Reading substitutions in a nanobody against a TIGR03792 family protein

The target, a TIGR03792 family protein from Synechococcales (possibly a single domain): MAHATTGVAGAGARAEAGAFEFLRLRVPAEQRNCWLQAEAVGWGPWLERQQGFAGRELFWNARDTEGVLLIRWRRASDWHGLAETSLAEPQQRFEAEARRCLALPATADNPFALLGSAELLPQP

The starting nanobody: EVQLVESGGGVVQPGRSLRLSCAASGFTFRKYIMHWVRQAPGKGLEWIGWISNGGYTDYNPSLKSLVTISRDDSTNTLYLQMNSLRAEDTAIYYCARSFYYYHLDRIYYWGKGTLVTVSS

Modelled complex:
Amino acid sequence: MAHATTGVAGAGARAEAGAFEFLRLRVPAEQRNCWLQAEAVGWGPWLERQQGFAGRELFWNARDTEGVLLIRWRRASDWHGLAETSLAEPQQRFEAEARRCLALPATADNPFALLGSAELLPQP
Amino acid sequence: EVQLVESGGGVVQPGRSLRLSCAASGFTFRKYIMHWVRQAPGKGLEWIGWISNGGYTDYNPSLKSLVTISRDDSTNTLYLQMNSLRAEDTAIYYCARSFYYYHLDRIYYWGKGTLVTVSS
Repeated sequence: MAHATTGVAGAGARAEAGAFEFLRLRVPAEQRNCWLQAEAVGWGPWLERQQGFAGRELFWNARDTEGVLLIRWRRASDWHGLAETSLAEPQQRFEAEARRCLALPATADNPFALLGSAELLPQP
Repeated sequence: EVQLVESGGGVVQPGRSLRLSCAASGFTFRKYIMHWVRQAPGKGLEWIGWISNGGYTDYNPSLKSLVTISRDDSTNTLYLQMNSLRAEDTAIYYCARSFYYYHLDRIYYWGKGTLVTVSS
């Protein structure tokens, strides 16, 4: 979590100082397009409506077959303050689209296993 | 309805090993990311590590040579193995649950904790 301090330069620097939610996921090459589609249908629209959401970037690491998400939050409190119950809808939409795109049965778990996560703090 | 109940704490001698358990109920355990966190007397919370629904683990770098997190999805149980215990490992140890995709740094449910006291 980035902290506002007496030494922080200008209001613009504090507005840009925030936190990144970092996620690493197993995304096999043949599933990459479905992962992107599921993200676009499920989590993307929901994130755009959240207070403090400041954008996200999606990457695919071909060597290790990993998806990487960086989600920018203006303040760590905007991210950390989200209630778990508010996460159900975007997650359900994400999983439904993933199952549809990958032709998985309705009983299948989320196909993109989490490999790692972190809170990244911008540095000067 | 979500319940996390730790057990296995107590007084142990330095140099010994200890395994803590956390019994989970009220949710589909196999789907969720689980964490261990501890709080030493007079200190803040210290994250120990997490284990994903696929069994992938990540640990606090300062502790990774000393601890192992595992899970048994057939019994809805999370484990923490601690080795070569020292006095600084005296703490309340908490089992915790985050979501299972986005927002993993947000712990939404905590157990009551189990006290581990390492004393000679």

The site combines target helices carrying E39, W43, W79 and L87, strands carrying E21, L23 and I71, and the stretch from L114 to E119. The binder's CDR3 meets the helices and strands, while CDR1 and CDR2 lie near target D109 to G116. Numbering is sequential along each chain, and all substitutions are in the binder. Every structure and every effect on binding is computed rather than measured. Each variant is built from and compared with the reference, the best design so far.

Q: Binder I33 rests against target L114, and binder D58 has no stable partner. What do I33V and D58E do?

A: They are predicted to improve binding, and this variant becomes the reference. V33 only grazes target L114, while E58 just reaches target L115, G116 and S117. Glutamate's extra length may help, but such faint contacts explain little.

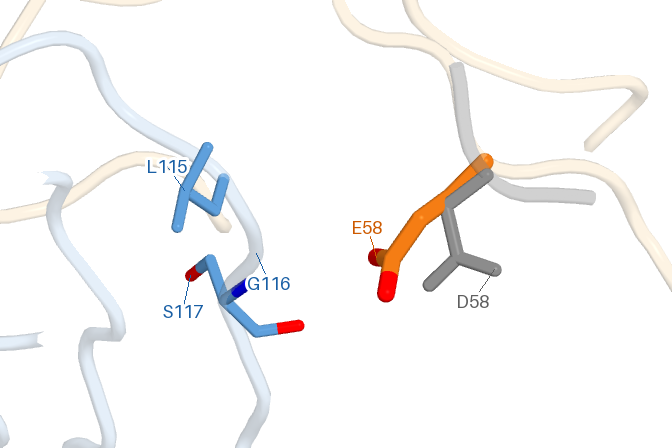
D58E beside target L115, G116 and S117, with the old side chain gray, the new one orange and target residues blue. Dashes in these pictures mark polar contacts in a single prediction; some don't hold up in repeat predictions, and the text doesn't count them.

Q: Binder Y56 lies against target L115, and binder R97 forms a salt bridge with target E84. What follows from Y56R and R97A?

A: The pair is predicted to impair binding severely. No reliable pose emerges. Losing an aromatic contact, a charge pair or both is a plausible cause.

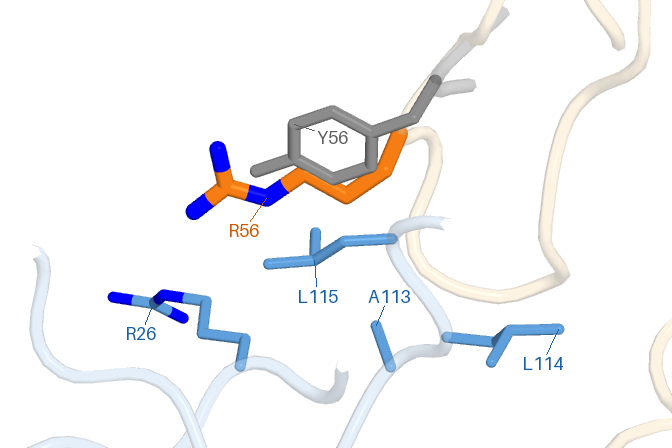
Y56R with target R26, A113, L114 and L115.

Q: Binder L104 contacts target L114 and S117, while binder R106 rests on target H80 and hydrogen-bonds to its backbone. How do L104A and R106I fare?

A: Binding is predicted to improve, so both enter the reference. I106 lies against target W79 and H80, and A104 keeps only light contact. Binder D105 moves away from the like charge of target E119 and bonds to the backbone of target A118. Either this rearrangement or isoleucine's nonpolar contact with tryptophan could account for the gain.

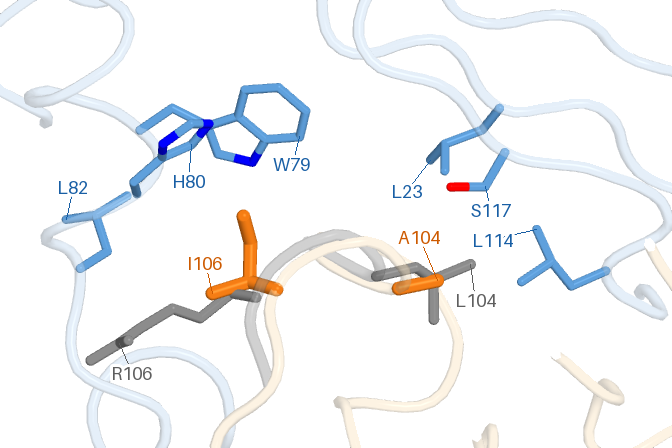
L104A and R106I with target W79, H80, L114 and S117.

Q: Binder V33 brushes target L114, and binder E58 brushes target L115 to S117. What about V33E with E58S?

A: This variant is predicted to impair binding greatly. E33 presses on target L114, and S58 finds no lasting partner. Placing a carboxylate against leucine probably costs hydration without compensation, although E58S may contribute.

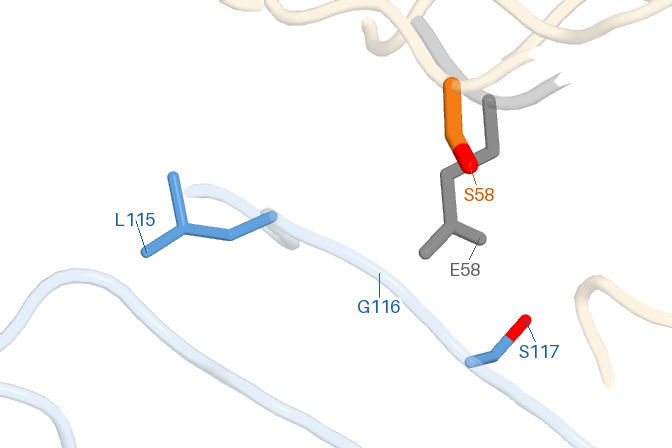
E58S near target L115, G116 and S117.

Q: Binder F99 sits against target W43, E84, L87 and Q91, while binder E58 skims target L115 to S117. What do E58N and F99R change?

A: Together they are predicted to impair binding. N58 bonds to the target backbone at L115, and R99 does so at W79, H80 and L82, but position 99 loses target W43. The added hydrogen bonds may not repay the lost aromatic packing.

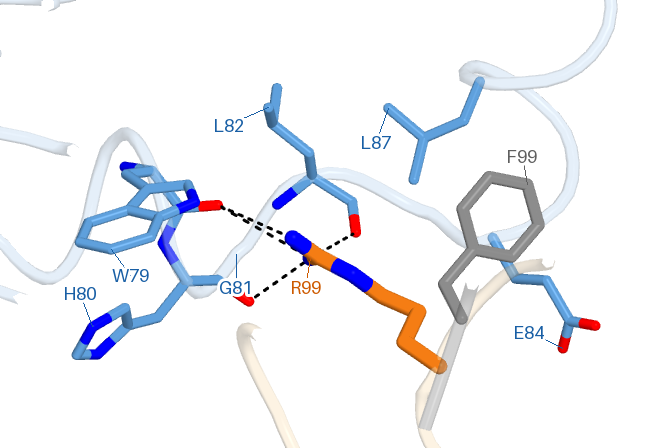
F99R with target W79, H80, L82, E84 and L87, the old binder overlaid on the new pose.

Q: Binder Y102 nestles among target L23, W43, L47, L69 and I71 and hydrogen-bonds to target E39 and R56. Binder A104 grazes target L114 and S117. What happens with Y102W and A104L?

A: They are predicted to impair binding sharply. The pose shifts, W102 ends up at target S117 and A118, and L104 has no stable contact. Tryptophan is probably too bulky for the tyrosine's pocket.

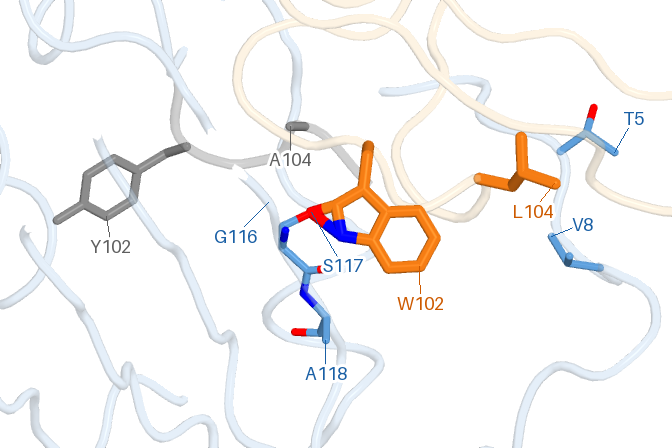
Y102W and A104L with target G116, S117 and A118, the old binder overlaid on the new pose.

Q: Binder Y56 touches target A113 and L115, and binder D105 hydrogen-bonds to target S117 and the A118 backbone. How do Y56T and D105T compare?

A: Predicted binding is essentially unchanged, and the reference stays. T56 still touches target L115, and T105 lies against target S117 and A118 without those bonds. Neither the ring nor the carboxylate appears indispensable.

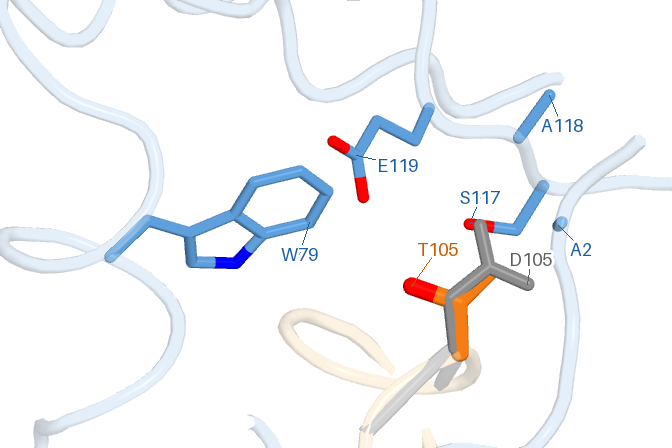
D105T with target W79, S117, A118 and E119.

Q: Binder H103 contacts target W79, L82 and L87, and its backbone bonds to target E21. Binder Y108 bonds to the target L82 backbone and touches target A83, E84 and L87. What do H103M and Y108H do?

A: They are predicted to leave binding about the same and are not kept. Both hydrogen bonds survive. M103 adds target W46 and W73, while H108 loses target A83 and L87, so gains and losses may cancel.

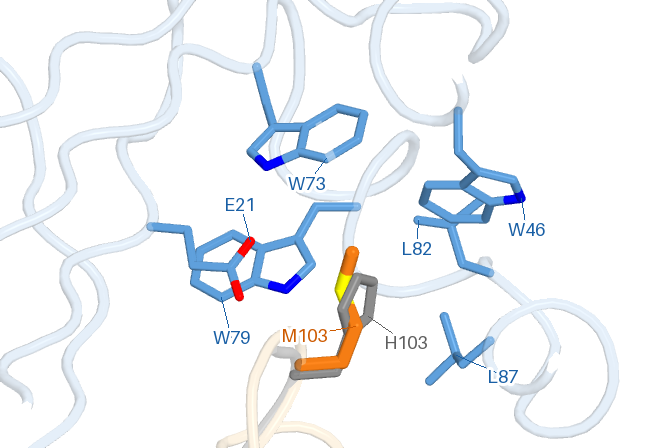
H103M with target E21, W46, W73 and W79.

Q: Binder H103 meets target E21, W79, L82 and L87, and binder D105 bonds to target S117 and A118. What results from H103G and D105L?

A: A large impairment of binding is predicted, with no dependable pose. Glycine may make CDR3 too flexible, or leucine may suit the polar surroundings poorly.

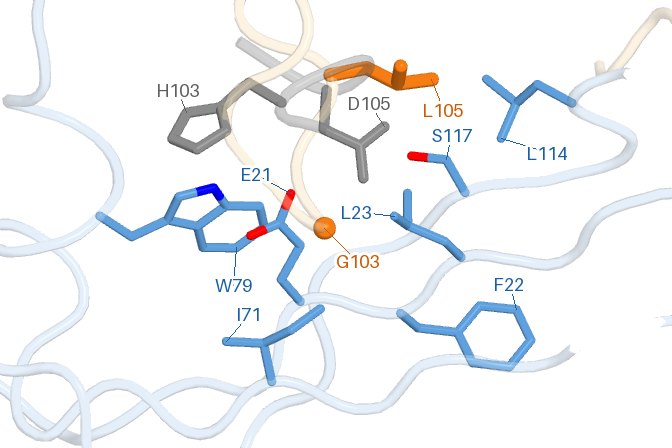
H103G and D105L with target E21, W79 and S117, the variant overlaid on the earlier design's pose.

Q: Binder F99 and Y102 both touch target W43, and the tyrosine bonds to target E39 and R56. How do F99L and Y102F fare?

A: This pair is predicted to impair binding strongly. F102 remains among nonpolar residues but loses both hydrogen bonds, and L99 no longer reaches target W43 or Q91. The missing hydroxyl likely matters, though its effect is not isolated.

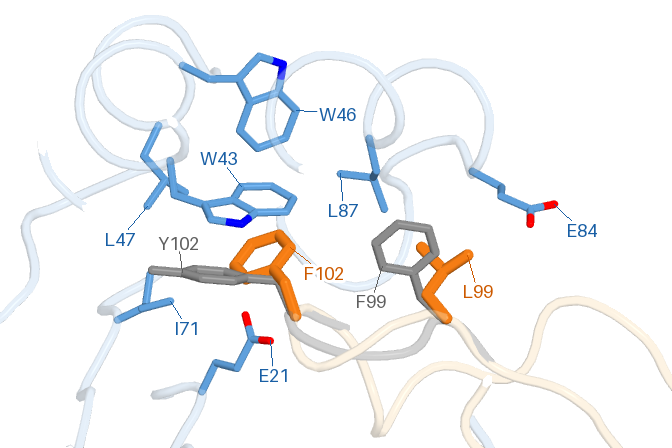
F99L and Y102F with target W43, L47, I71 and L87.

Q: Binder R30 forms a salt bridge with target D109, and binder Y102 occupies the pocket by target E39 and W43. What about R30S with Y102M?

A: Predicted binding is greatly impaired, and the complex cannot be placed with confidence. Methionine lacks both ring and hydroxyl, and serine cannot form the salt bridge, so either could be responsible.

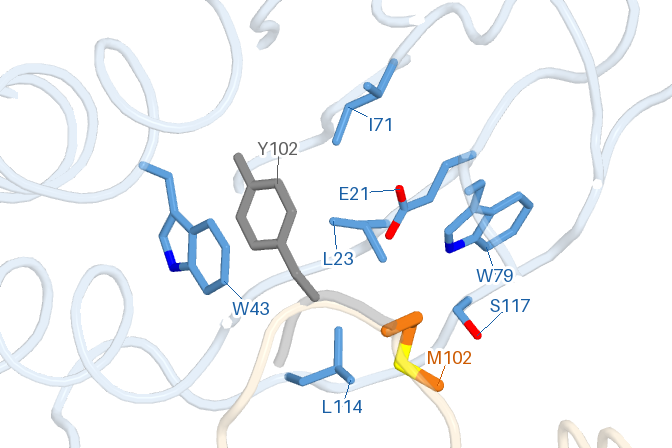
Y102M with target L23, W43 and I71.

Q: Binder Y32 lightly touches target E84, and binder Y100 leans on target Q91. What do Y32R and Y100F bring?

A: They are predicted to impair binding. R32 gains a salt bridge to target E84, and F100 retains target Q91. However, binder K31, S52 and Y101 each lose a contact, which may outweigh the new charge pair.

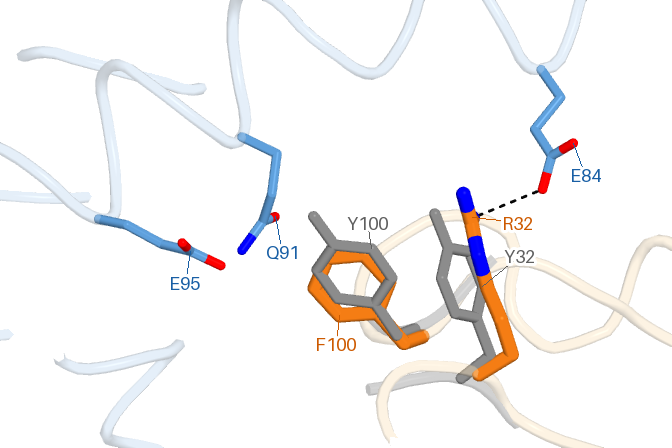
Y32R and Y100F with target E84, Q91 and E95.

Q: Binder Y56 rests on target A113 and L115, and binder A104 skims target L114 and S117. What follows from Y56W and A104G?

A: The variant is predicted to impair binding. W56 keeps only target L115, and G104 only a faint touch on target S117. The larger ring gains no partner, and glycine may loosen the loop.

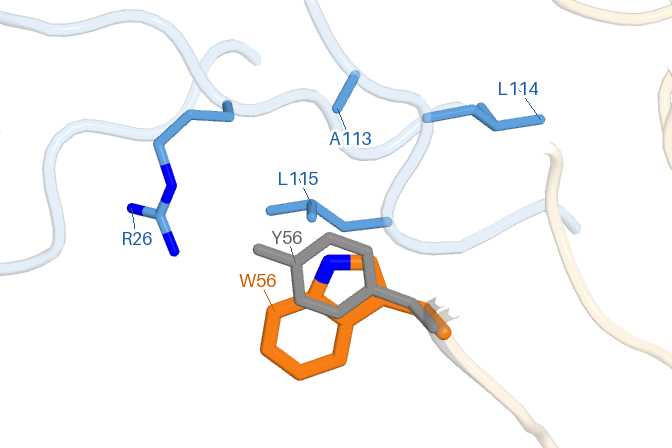
Y56W with target A113, L114 and L115.

Q: Binder Y100 contacts target Q91, and binder H103 meets target E21, W79, L82 and L87. How do Y100E and H103S compare?

A: These substitutions are predicted to improve binding and join the reference. S103 keeps the backbone bond to target E21 and adds a hydrogen bond to target W79. E100 still touches target Q91, despite the like charge of target E95 nearby. Binder Y101 gains target L23 and L69 while losing its bond to target W35, so the loop may settle better against the nonpolar surface.

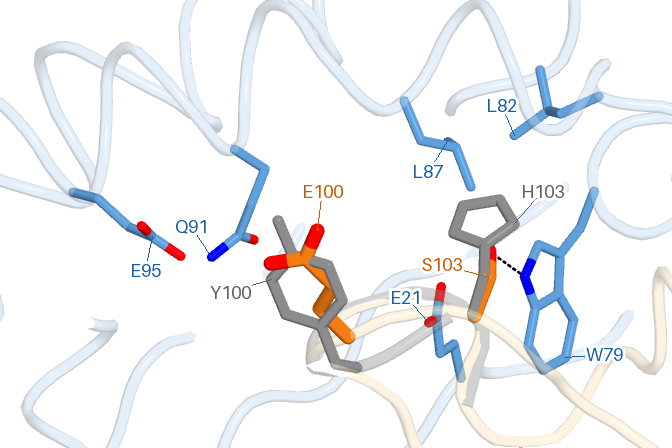
Y100E and H103S with target E21, W79, Q91 and E95.

Q: Binder F99 contacts target W43, E84, L87 and Q91, and binder Y102 bonds to target E39 and R56 from its pocket. What do F99S and Y102A do?

A: They are predicted to impair binding severely. S99 merely grazes target L87, and A102 touches only target W43. Small side chains presumably leave this hydrophobic region unfilled.

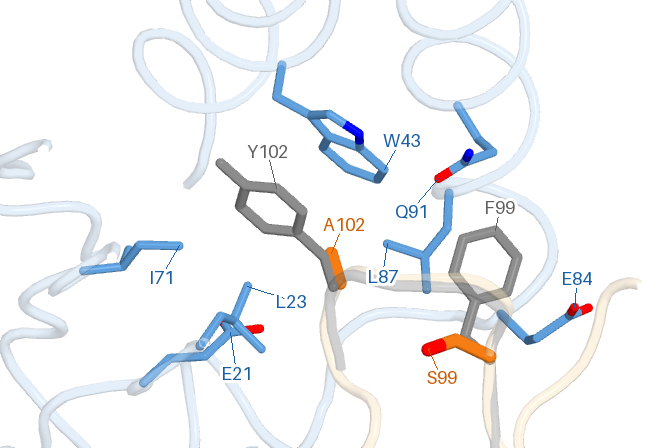
F99S and Y102A with target L23, W43, I71 and L87.

Q: Binder W50 covers target L114 to G116. Binder Y101 touches target L23, L25, W43, L69, Q91 and F94 and bonds to target E39. What happens with W50T and Y101L?

A: Binding is predicted to be heavily impaired, and no trustworthy pose results. Removing two broad aromatic surfaces is the likely cause, though their shares are unknown.

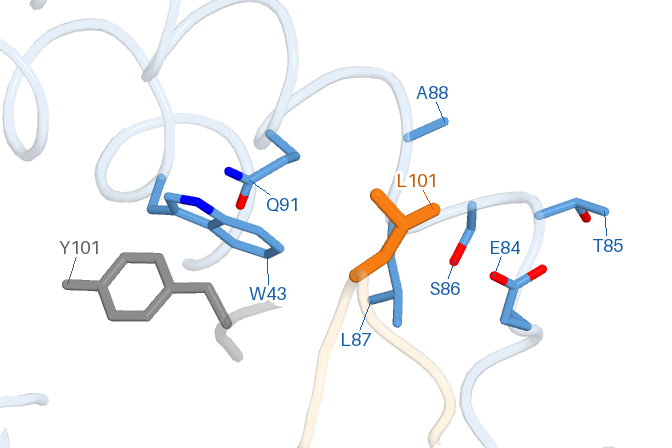
Y101L with target W43, L87 and Q91, the variant overlaid on the earlier design's pose.

The best design carries I33V, D58E, Y100E, H103S, L104A and R106I. Its interface is modelled with confidence, and it is predicted to bind far better than the start.

Its sequence: EVQLVESGGGVVQPGRSLRLSCAASGFTFRKYVMHWVRQAPGKGLEWIGWISNGGYTEYNPSLKSLVTISRDDSTNTLYLQMNSLRAEDTAIYYCARSFEYYSADIIYYWGKGTLVTVSS

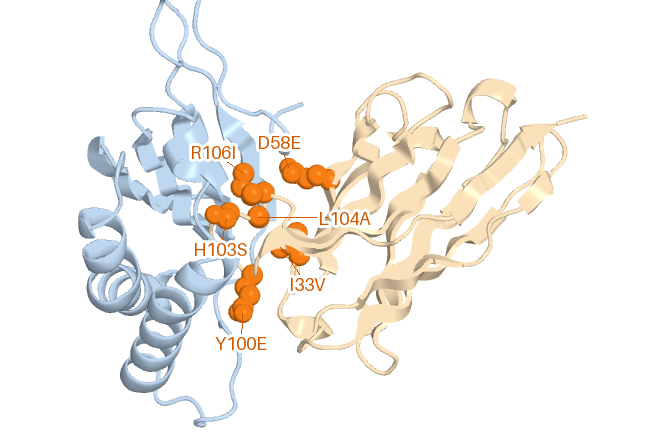
The final complex, with the target pale blue, the binder pale orange and side chains that differ from the start as orange spheres.

Because substitutions come in pairs, lessons about single positions are inferences. The predictions favor an aromatic core in the binder's CDR3, with F99, Y101 and Y102 around target W43. Tyrosine suits position 102, where it combines nonpolar packing with hydrogen bonds to target E39 and R56. Around this core, binder W50 covers target L114 to G116, and binder R30 and R97 pair with target D109 and E84, respectively.

The predictions also favor serine at binder position 103, alanine at 104 and isoleucine at 106 against target W79 and H80. They tolerate threonine at binder positions 56 and 105 and glutamate at 100. They disfavor replacing the binder's core aromatics, even for extra hydrogen bonds, and they argue against glycine at 103 or 104 and a negative charge at 33 beside target L114.